Side-chain swaps in a nanobody against a bacterial cysteine hydrolase

The target was a bacterial cysteine hydrolase, possibly a single domain of it: MTKEIDINEIEGLVLVVIDLQKNGLQQDSERGIPLMGGFTEVVDRTRSLLEVARRLNIPIVFTMEEHRADLLDIGRELDGAEAIHCLESDPMTEITDELGRRPDEALVRKRRYSIFFGTDLQIILRGHRAKSLILLGALTDVCVHYSFVDAHQNDYRTFVVEDCVIGSSQEAHSAALAAMEYLQSGAVVTSEEVISEIFRVQKVG

The starting nanobody, numbered sequentially like the target, was: QVQLVESGGGLVQAGGSLRLSCAASGFTFNKNMMYWYRQAPGKEREWVAAINSTGEFTEYADSVKGRFTISRDNAKNTVYLQMNSLKPEDTAVYYCYVYDKIDYWGQGTQVTVSA

In silico complex, binder last:
């Protein structure tokens, strides 16, 4: 199905890279969260897209999930499929090195799923004069999906890059993408479409 | 039904050059980003270079910047990797790669750089 992107309404573009952390490289038994195959390739494709954005001076914001070692902030996260993961003291909690995060690219630390929940994200987005968001990262069906919903409810025009997101399973990944498309026609895009259609119309002012 | 066939590998002395080709079929080549990866013995497969559908944007791993050039010919459905100033550390099997709803990998071509 051909996607419909209304390029005349793309303004104030910011890329948000959600939770691409070293724990995604760990074996299933140590990672603490379900993850479908292809994490390394998603990171590589994401890096390729970020380098294009950097050349075009499009702002990039990173998020990372982290929890206190004493679990004071864990809340109800252990009620389901996820075990303890992303502790502040664990080196595997850091953003993957391949993404090459620069000091001027903001890092938003979060203790829950949505990038908006209890974070400084909206302050940072206002600083960038953001109106449109491009979401990348993990998990498609959790942090990415819930962040998309919050972004949409906060009146951001929001896109998700299907080849730069990875879910807990193939089935959950596909279902979450369909749900995002339901909220906004044309929201699900590829990295190729981002480069050739969305970035092309972004004005540098 | 997607096929990626790499060629152009071989043995070369350090400082030499090689040009790899990847013939692609079974998908809409001129609407996809294309990638090169490589895998040295005993190591994880690593990304080398990327090129968007028009060739306007290219990216490289830090280890190959300035020595390798990715290009494409959309009329021939072929992506290339020009490798100059080769080092023994570049010895690997080189893979052509595309993502089109799932990951597709070529069978690879061996590059060996002797000291």
């Amino acid at each position: 199905m051909t996607k419909e992107i209304d390029i005349n309404e793309i303004e104030g573009l910011v890329l948000v890279v959600i939770d691409l952390q070293k724990n995604g490289l760990q074996q299933d038994s140590e990672r603490g969260i379900p993850l479908m195959g292809g994490f390394t390739e998603v990171v590589d494709r994401t890096r390729s897209l970020l380098e294009v954005a950097r050349r075009l001076n499009i702002p990039i914001v990173f998020t990372m999930e982290e929890h206190r070692a004493d679990l004071l902030d864990i809340g109800r996260e252990l009620d389901g499929a996820e075990a303890i993961h992303c502790l502040e003291s664990d080196p595997m909690t850091e953003i993957t090195d391949e993404l090459g995060r620069r000091p001027d690219e903001a890092l938003v630390r979060k203790r829950r799923y949505s990038i908006f929940f209890g974070t400084d994200l909206q302050i940072i987005l206002r600083g960038h004069r953001a109106k449109s968001l491009i979401l990348l990262g993990a998990l498609t069906d959790v942090c990415v999906h819930y962040s998309f919903v919050d972004a949409h409810q906060n009146d951001y025009r929001t896109f998700v890059v299907e080849d730069c997101v990875i879910g807990s399973s193939q089935e959950a990944h596909s279902a979450a993408l369909a749900a995002m498309e339901y909220l906004q026609s044309g929201a699900v895009v590829t990295s190729e479409e981002v480069i050739s259609e969305i970035f092309r119309v972004q004005k540098v002012g | 039904q997607v096929q990626l066939v790499e060629s152009g590998g071989g043995l070369v002395q350090a400082g030499g050059s090689l040009r790899l080709s990847c013939a692609a079929s079974g998908f809409t080549f001129n609407k996809n980003m294309m990638y090169w990866y490589r895998q040295a013995p005993g190591k994880e497969r690593e990304w080398v270079a990327a090129i968007n559908s028009t060739g306007e944007f290219t990216e490289y791993a830090d280890s190959v910047k300035g020595r390798f050039t990715i290009s494409r010919d959309n009329a021939k459905n072929t992506v290339y990797l020009q490798m100059n100033s080769l080092k023994p550390e570049d010895t690997a099997v080189y893979y052509c790669y595309v993502y089109d709803k799932i990951d597709y990998w070529g069978q690879g071509t061996q590059v060996t750089v002797s000291a």

Every structure and every effect on binding described here was a computational prediction, not a measurement.

The first design changed the binder's Tyr97 to Phe in CDR3. The tyrosine lay against the target's Glu41 and hydrogen-bonded to its Arg45. Set against the starting nanobody, the variant was a weaker predicted binder and was dropped. It could not be placed reliably on the target, but since Phe lacks only the hydroxyl, losing that hydrogen bond was a plausible cause.

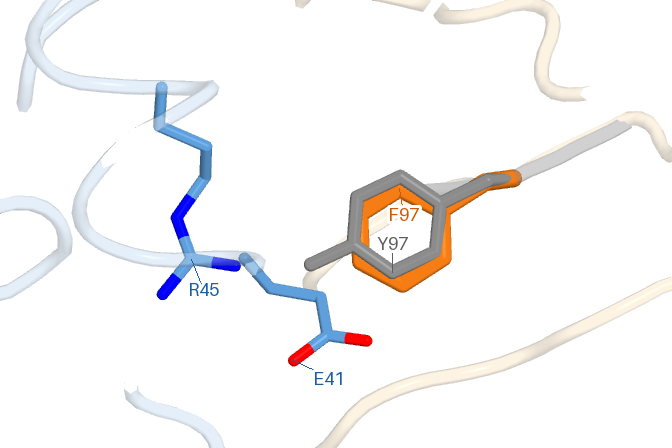
Tyr97 to Phe, overlaid on the earlier pose, with the old side chain gray, the new one orange and target residues Glu41 and Arg45 blue. Only one of the repeated predictions is pictured each time, with dashes for its possible hydrogen bonds; some don't hold up in repeat predictions, and the text doesn't count them.

The next swap was Tyr35 to Asp in CDR1, where the ring rested on the target's Arg45. Predicted affinity was severely compromised, and no dependable binding mode emerged. Although Asp can pair with arginine, its short side chain probably could not replace the broad surface of the ring.

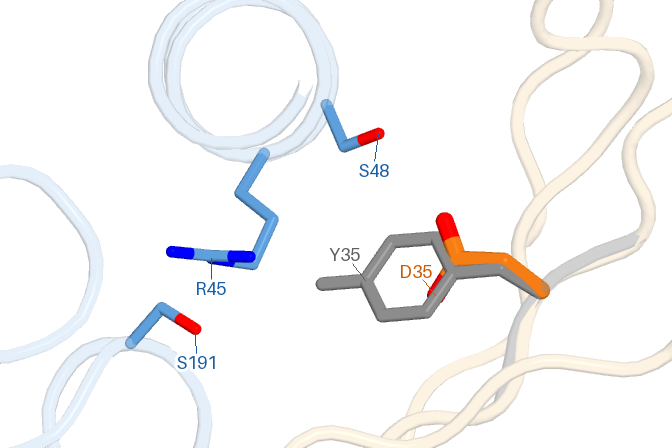
Tyr35 to Asp, overlaid on the earlier pose, with target Arg45, Ser48 and Ser191.

Tyr97 to Gln was then examined, replacing the CDR3 ring that met the target's Glu41 and Arg45. Modelled binding was greatly diminished, and the nanobody's position was uncertain. Gln can form hydrogen bonds but is flexible and not aromatic, so a larger loss than with Phe suggested that the ring itself mattered.

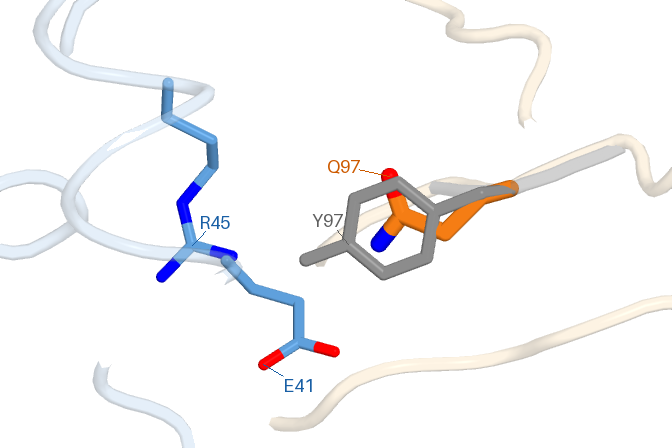
Tyr97 to Gln, overlaid on the earlier pose, with target Glu41 and Arg45.

Gly55 to Ser altered a CDR2 residue that had no consistent contact with the target. This variant was a stronger predicted binder than the start and became the running best. Ser55 made no lasting contact either, but the binder's Phe57 gained one with target Phe199, and its Lys101 formed a salt bridge with target Glu162. Serine allows fewer backbone conformations than glycine, so it may have helped indirectly by steadying the loop.

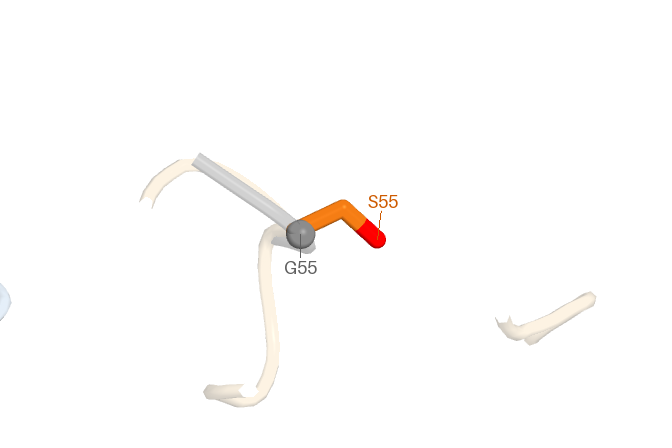
Gly55 to Ser, with no target residue near enough to be drawn.

Two CDR1 swaps came together on the Ser55 background, Lys31 to Phe and Tyr35 to Arg. The lysine only grazed target Glu192, while the tyrosine leaned on target Arg45. Predicted affinity fell steeply, leaving no trustworthy model of the complex. A positive charge facing Arg45 could have been repelled, though the two swaps' effects could not be separated.

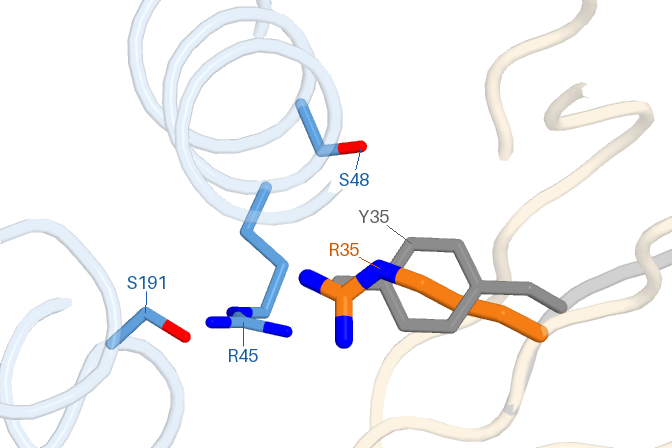
Tyr35 to Arg, with target Arg45, Ser48 and Ser191.

Asn52 to Lys in CDR2 was examined together with Tyr99 to Leu in CDR3. Asn52 touched the target's Ile195, and Tyr99 sat against its Arg45 and Asp163. Computed binding was much diminished by the pair, and the new contacts could not be established. A charge beside hydrophobic Ile195, the loss of the ring beside Arg45, or both might have been responsible.

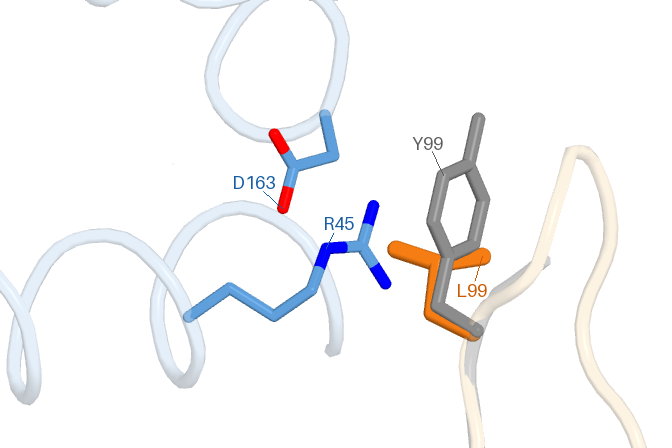
Tyr99 to Leu, overlaid on the earlier pose, with target Arg45 and Asp163.

The next design changed Glu59 to Leu in CDR2. In the running best, the glutamate formed a salt bridge with target Arg47 and a hydrogen bond with target Ser48, while lying against the like-charged target Glu51. The variant was predicted to be the stronger binder, and Leu59 was carried forward with Ser55. Leucine gave up both polar bonds and settled against Ser48 and Glu51. Removing the repulsion while still covering this helical surface probably outweighed the lost bonds.

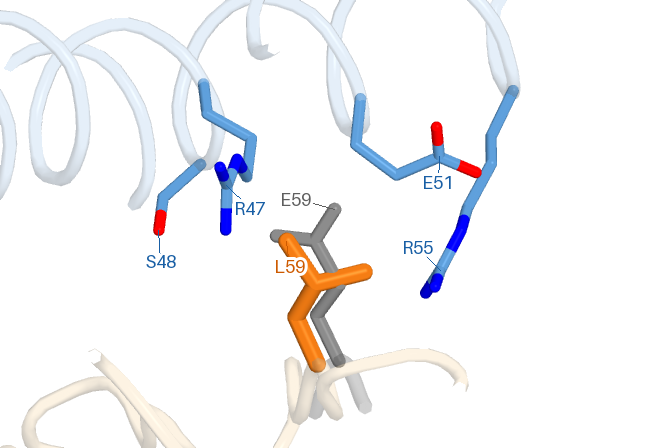
Glu59 to Leu, with target Arg47, Ser48, Glu51 and Arg55.

Tyr97 to Ser returned to the CDR3 tyrosine, which still contacted target Glu41 and hydrogen-bonded to target Arg45. Expected affinity was heavily compromised, with no convincing placement of the nanobody. Serine keeps a hydroxyl but holds it close to the backbone, so it presumably could neither reach Arg45 nor fill the space the ring had occupied.

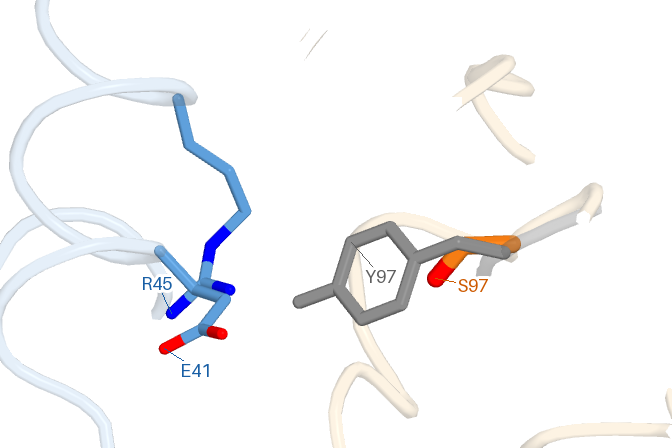
Tyr97 to Ser, overlaid on the earlier pose, with target Glu41 and Arg45.

Tyr35 to Leu was examined next, at the CDR1 contact with target Arg45. Predicted binding was sharply diminished, and Leu35 kept no stable contact with the target. Hydrophobic character alone was apparently not enough. Together with the Asp result, this pointed to a need for the reach or flat face of tyrosine.

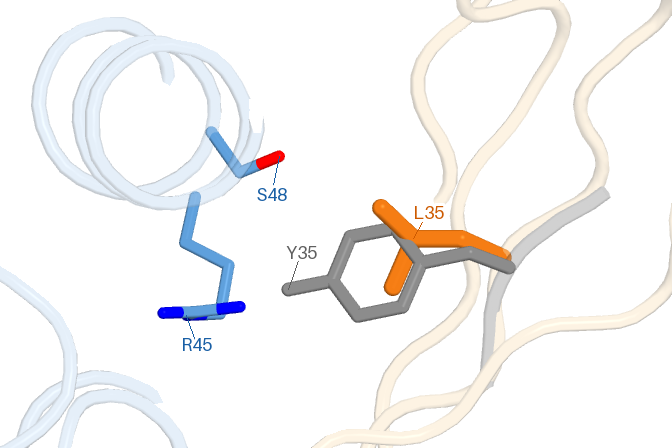
Tyr35 to Leu, with target Arg45 and Ser48.

Phe57 to Thr replaced a CDR2 ring that lay across the target's Ser48, Glu51, Val52, Arg55 and Phe199. Set against the running best, the variant was a weaker binder in the prediction. Thr57 only brushed target Val52, Arg55 and Ile195, and a new salt bridge from the binder's Lys65 to target Glu51 did not make up the difference. Threonine was probably too small to cover this partly hydrophobic patch.

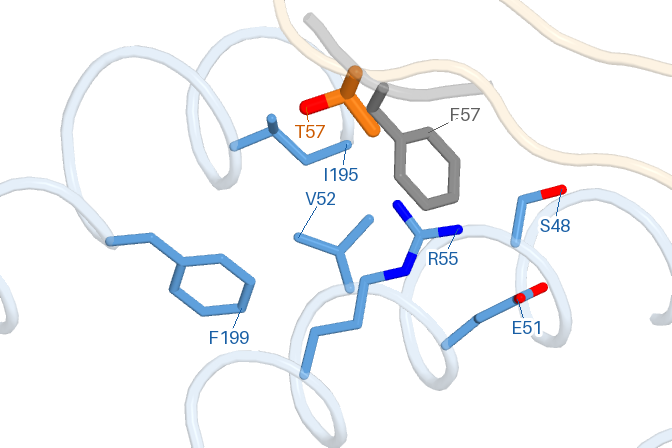
Phe57 to Thr, with target Ser48, Glu51, Val52, Arg55, Ile195 and Phe199.

Phe57 to Arg changed the same ring, whose target neighbours included Val52, Arg55 and Phe199. Modelled affinity was severely compromised, and the binding geometry was unresolved. Arginine has ample length, but it would have brought a positive charge close to Arg55 and onto nonpolar surface, which may explain why it cost more than threonine.

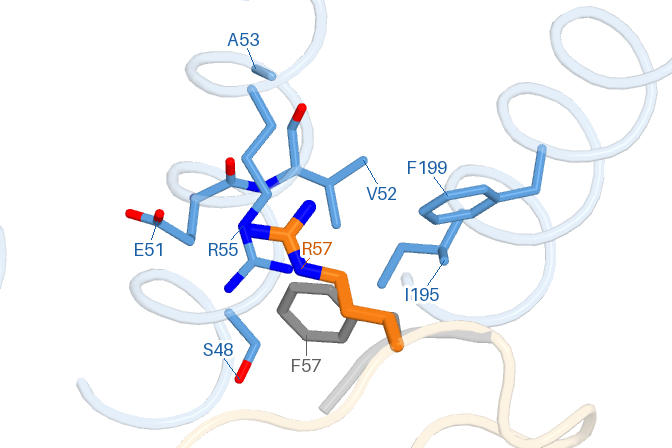
Phe57 to Arg, overlaid on the earlier pose, with target residues including Glu51, Val52, Arg55, Ile195 and Phe199.

Tyr99 to Arg was examined in CDR3, where the tyrosine met target Arg45 and Asp163. Binding was predicted to be greatly diminished, and the complex could not be modelled with confidence. The target's Glu162 and Asp163 might seem to invite a positive side chain, but any attraction was probably outweighed by the lost ring and the nearness of Arg45.

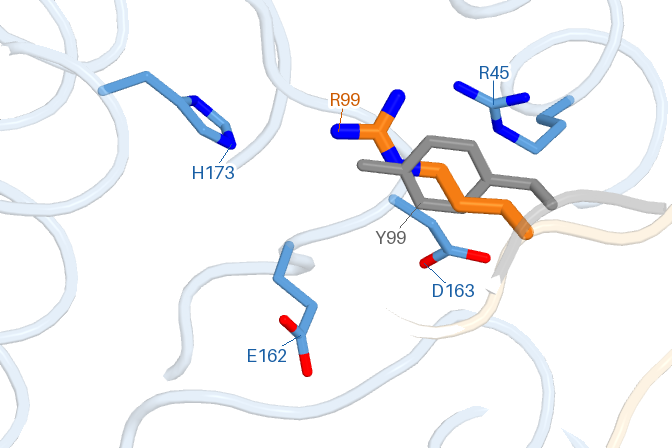
Tyr99 to Arg, with target Arg45, Glu162, Asp163 and His173.

Two CDR3 swaps were combined, Tyr97 to Phe and Ile102 to Tyr. Tyr97 touched target Glu41 and hydrogen-bonded to target Arg45, whereas Ile102 had no regular partner on the target. The variant was a stronger predicted binder than the running best, and both swaps were kept. Phe97 rested against Glu41 and Arg45 without the hydrogen bond, Tyr102 made glancing contact with target Gln170, and the binder's Tyr99 now touched and hydrogen-bonded to target Glu162.

Phe97 alone had been unfavorable in the starting nanobody, so the value of the hydroxyl seemed to depend on context. Tyr102 may have shifted CDR3 enough to offset its loss. However, Tyr102 was never tried alone, and Ser55 and Leu59 were also present by then, so neither new swap could be given the credit.

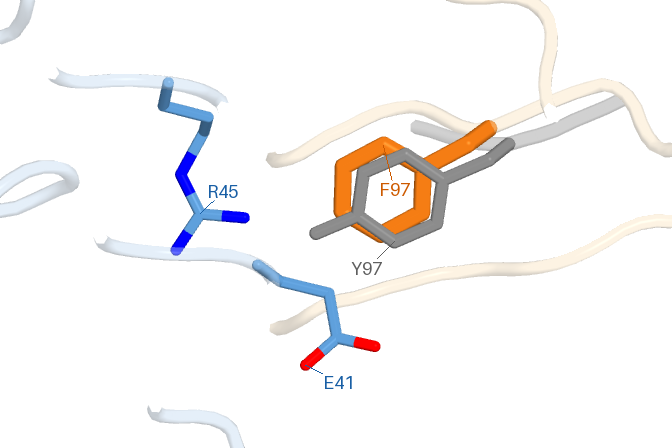
Tyr97 to Phe, with target Glu41 and Arg45.

Tyr99 to Asn replaced the CDR3 ring that now contacted the target's Arg45, Glu162 and Asp163 and hydrogen-bonded to Glu162. Predicted affinity dropped far below that of the running best. Asn99 still touched Arg45 and Asp163 but lost both interactions with Glu162. It was probably too short, and offered too little surface, to stand in for tyrosine.

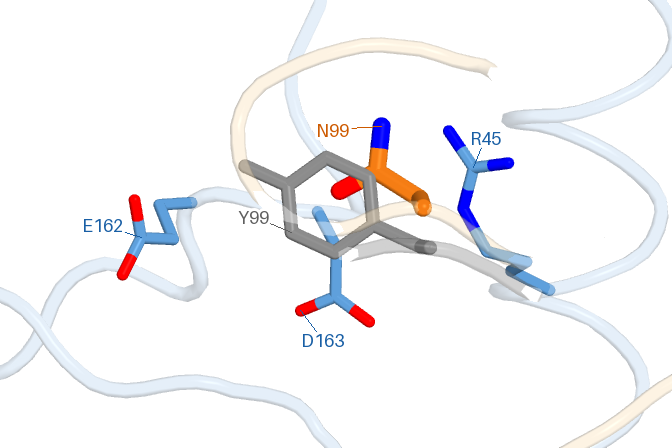
Tyr99 to Asn, with target Arg45, Glu162 and Asp163.

Tyr99 to Lys was then examined at the same contact with target Arg45, Glu162 and Asp163. Computed binding was greatly diminished, and no reliable arrangement was found. As with arginine, a flexible positive chain seemed a poor substitute for a ring next to Arg45, despite the acidic residues nearby.

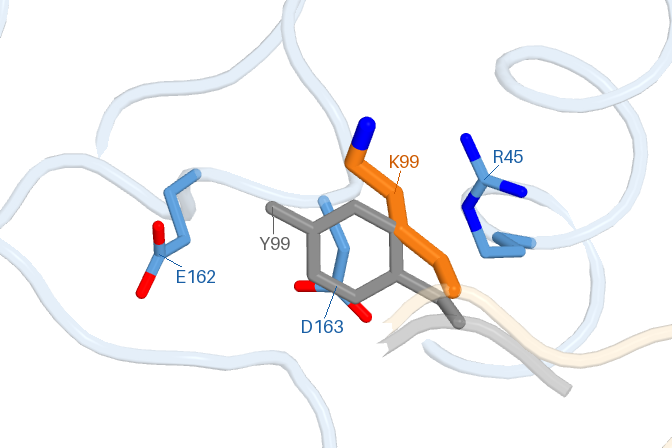
Tyr99 to Lys, with target Arg45, Glu162 and Asp163.

Glu56 to Asp changed a CDR2 residue that formed a salt bridge with target Arg200. Set against the running best, the variant was a far weaker predicted binder. Asp56 lost the bridge and only skimmed target Lys203, while the binder's Phe57 lost its contact with target Leu56. The charge was unchanged, so shortening the side chain by one methylene probably put Arg200 out of reach and may have disturbed the neighbouring ring.

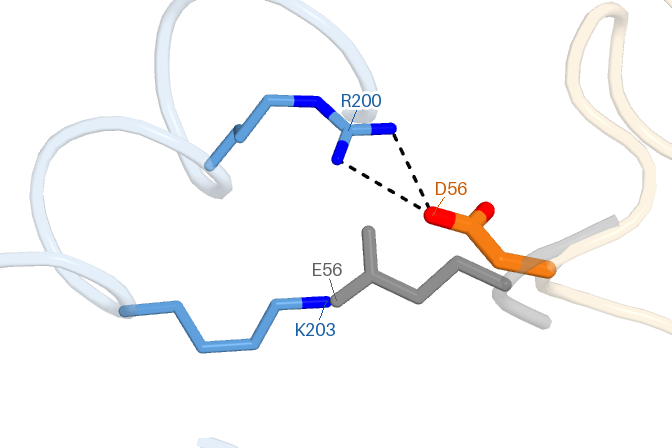
Glu56 to Asp, with target Arg200 and Lys203.

The best design overall carried Gly55 to Ser, Glu59 to Leu, Tyr97 to Phe and Ile102 to Tyr. It was predicted to bind far better than the start, and its interface was modelled with confidence. Its sequence was: QVQLVESGGGLVQAGGSLRLSCAASGFTFNKNMMYWYRQAPGKEREWVAAINSTSEFTLYADSVKGRFTISRDNAKNTVYLQMNSLKPEDTAVYYCFVYDKYDYWGQGTQVTVSA

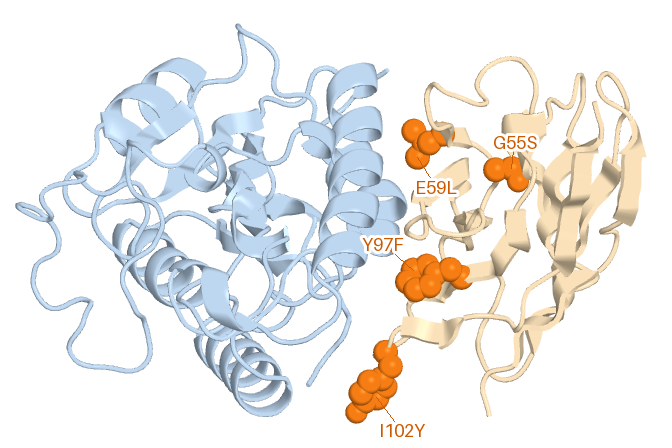
The whole final complex, with the target pale blue, the binder pale orange and the side chains that differ from the start as orange spheres.

Taken together, the predictions favored aromatic rings around the target's Arg45: Tyr at binder position 35, Tyr at 99, where it also reached target Glu162, and a ring at 97, with Phe coming out ahead only in the design that included Tyr102. In CDR2 they favored Ser at 55, the full length of Glu at 56 for target Arg200, Phe at 57 against target Val52, Leu56 and Ile195, and uncharged Leu at 59 beside target Glu51.

Other binder residues contributed contacts but were never varied. Tyr37 and Trp47 met target Asp44, Met33 and Ser53 met target Glu192, the Thr58 backbone bonded to target Arg55, Asp103 paired with target Arg45, and Trp105 lay against target Glu41. The predictions disfavored every design that put a nonaromatic residue at binder position 35, 57, 97 or 99, even where a new charge looked complementary, and they also disfavored shortening the acidic side chain at 56.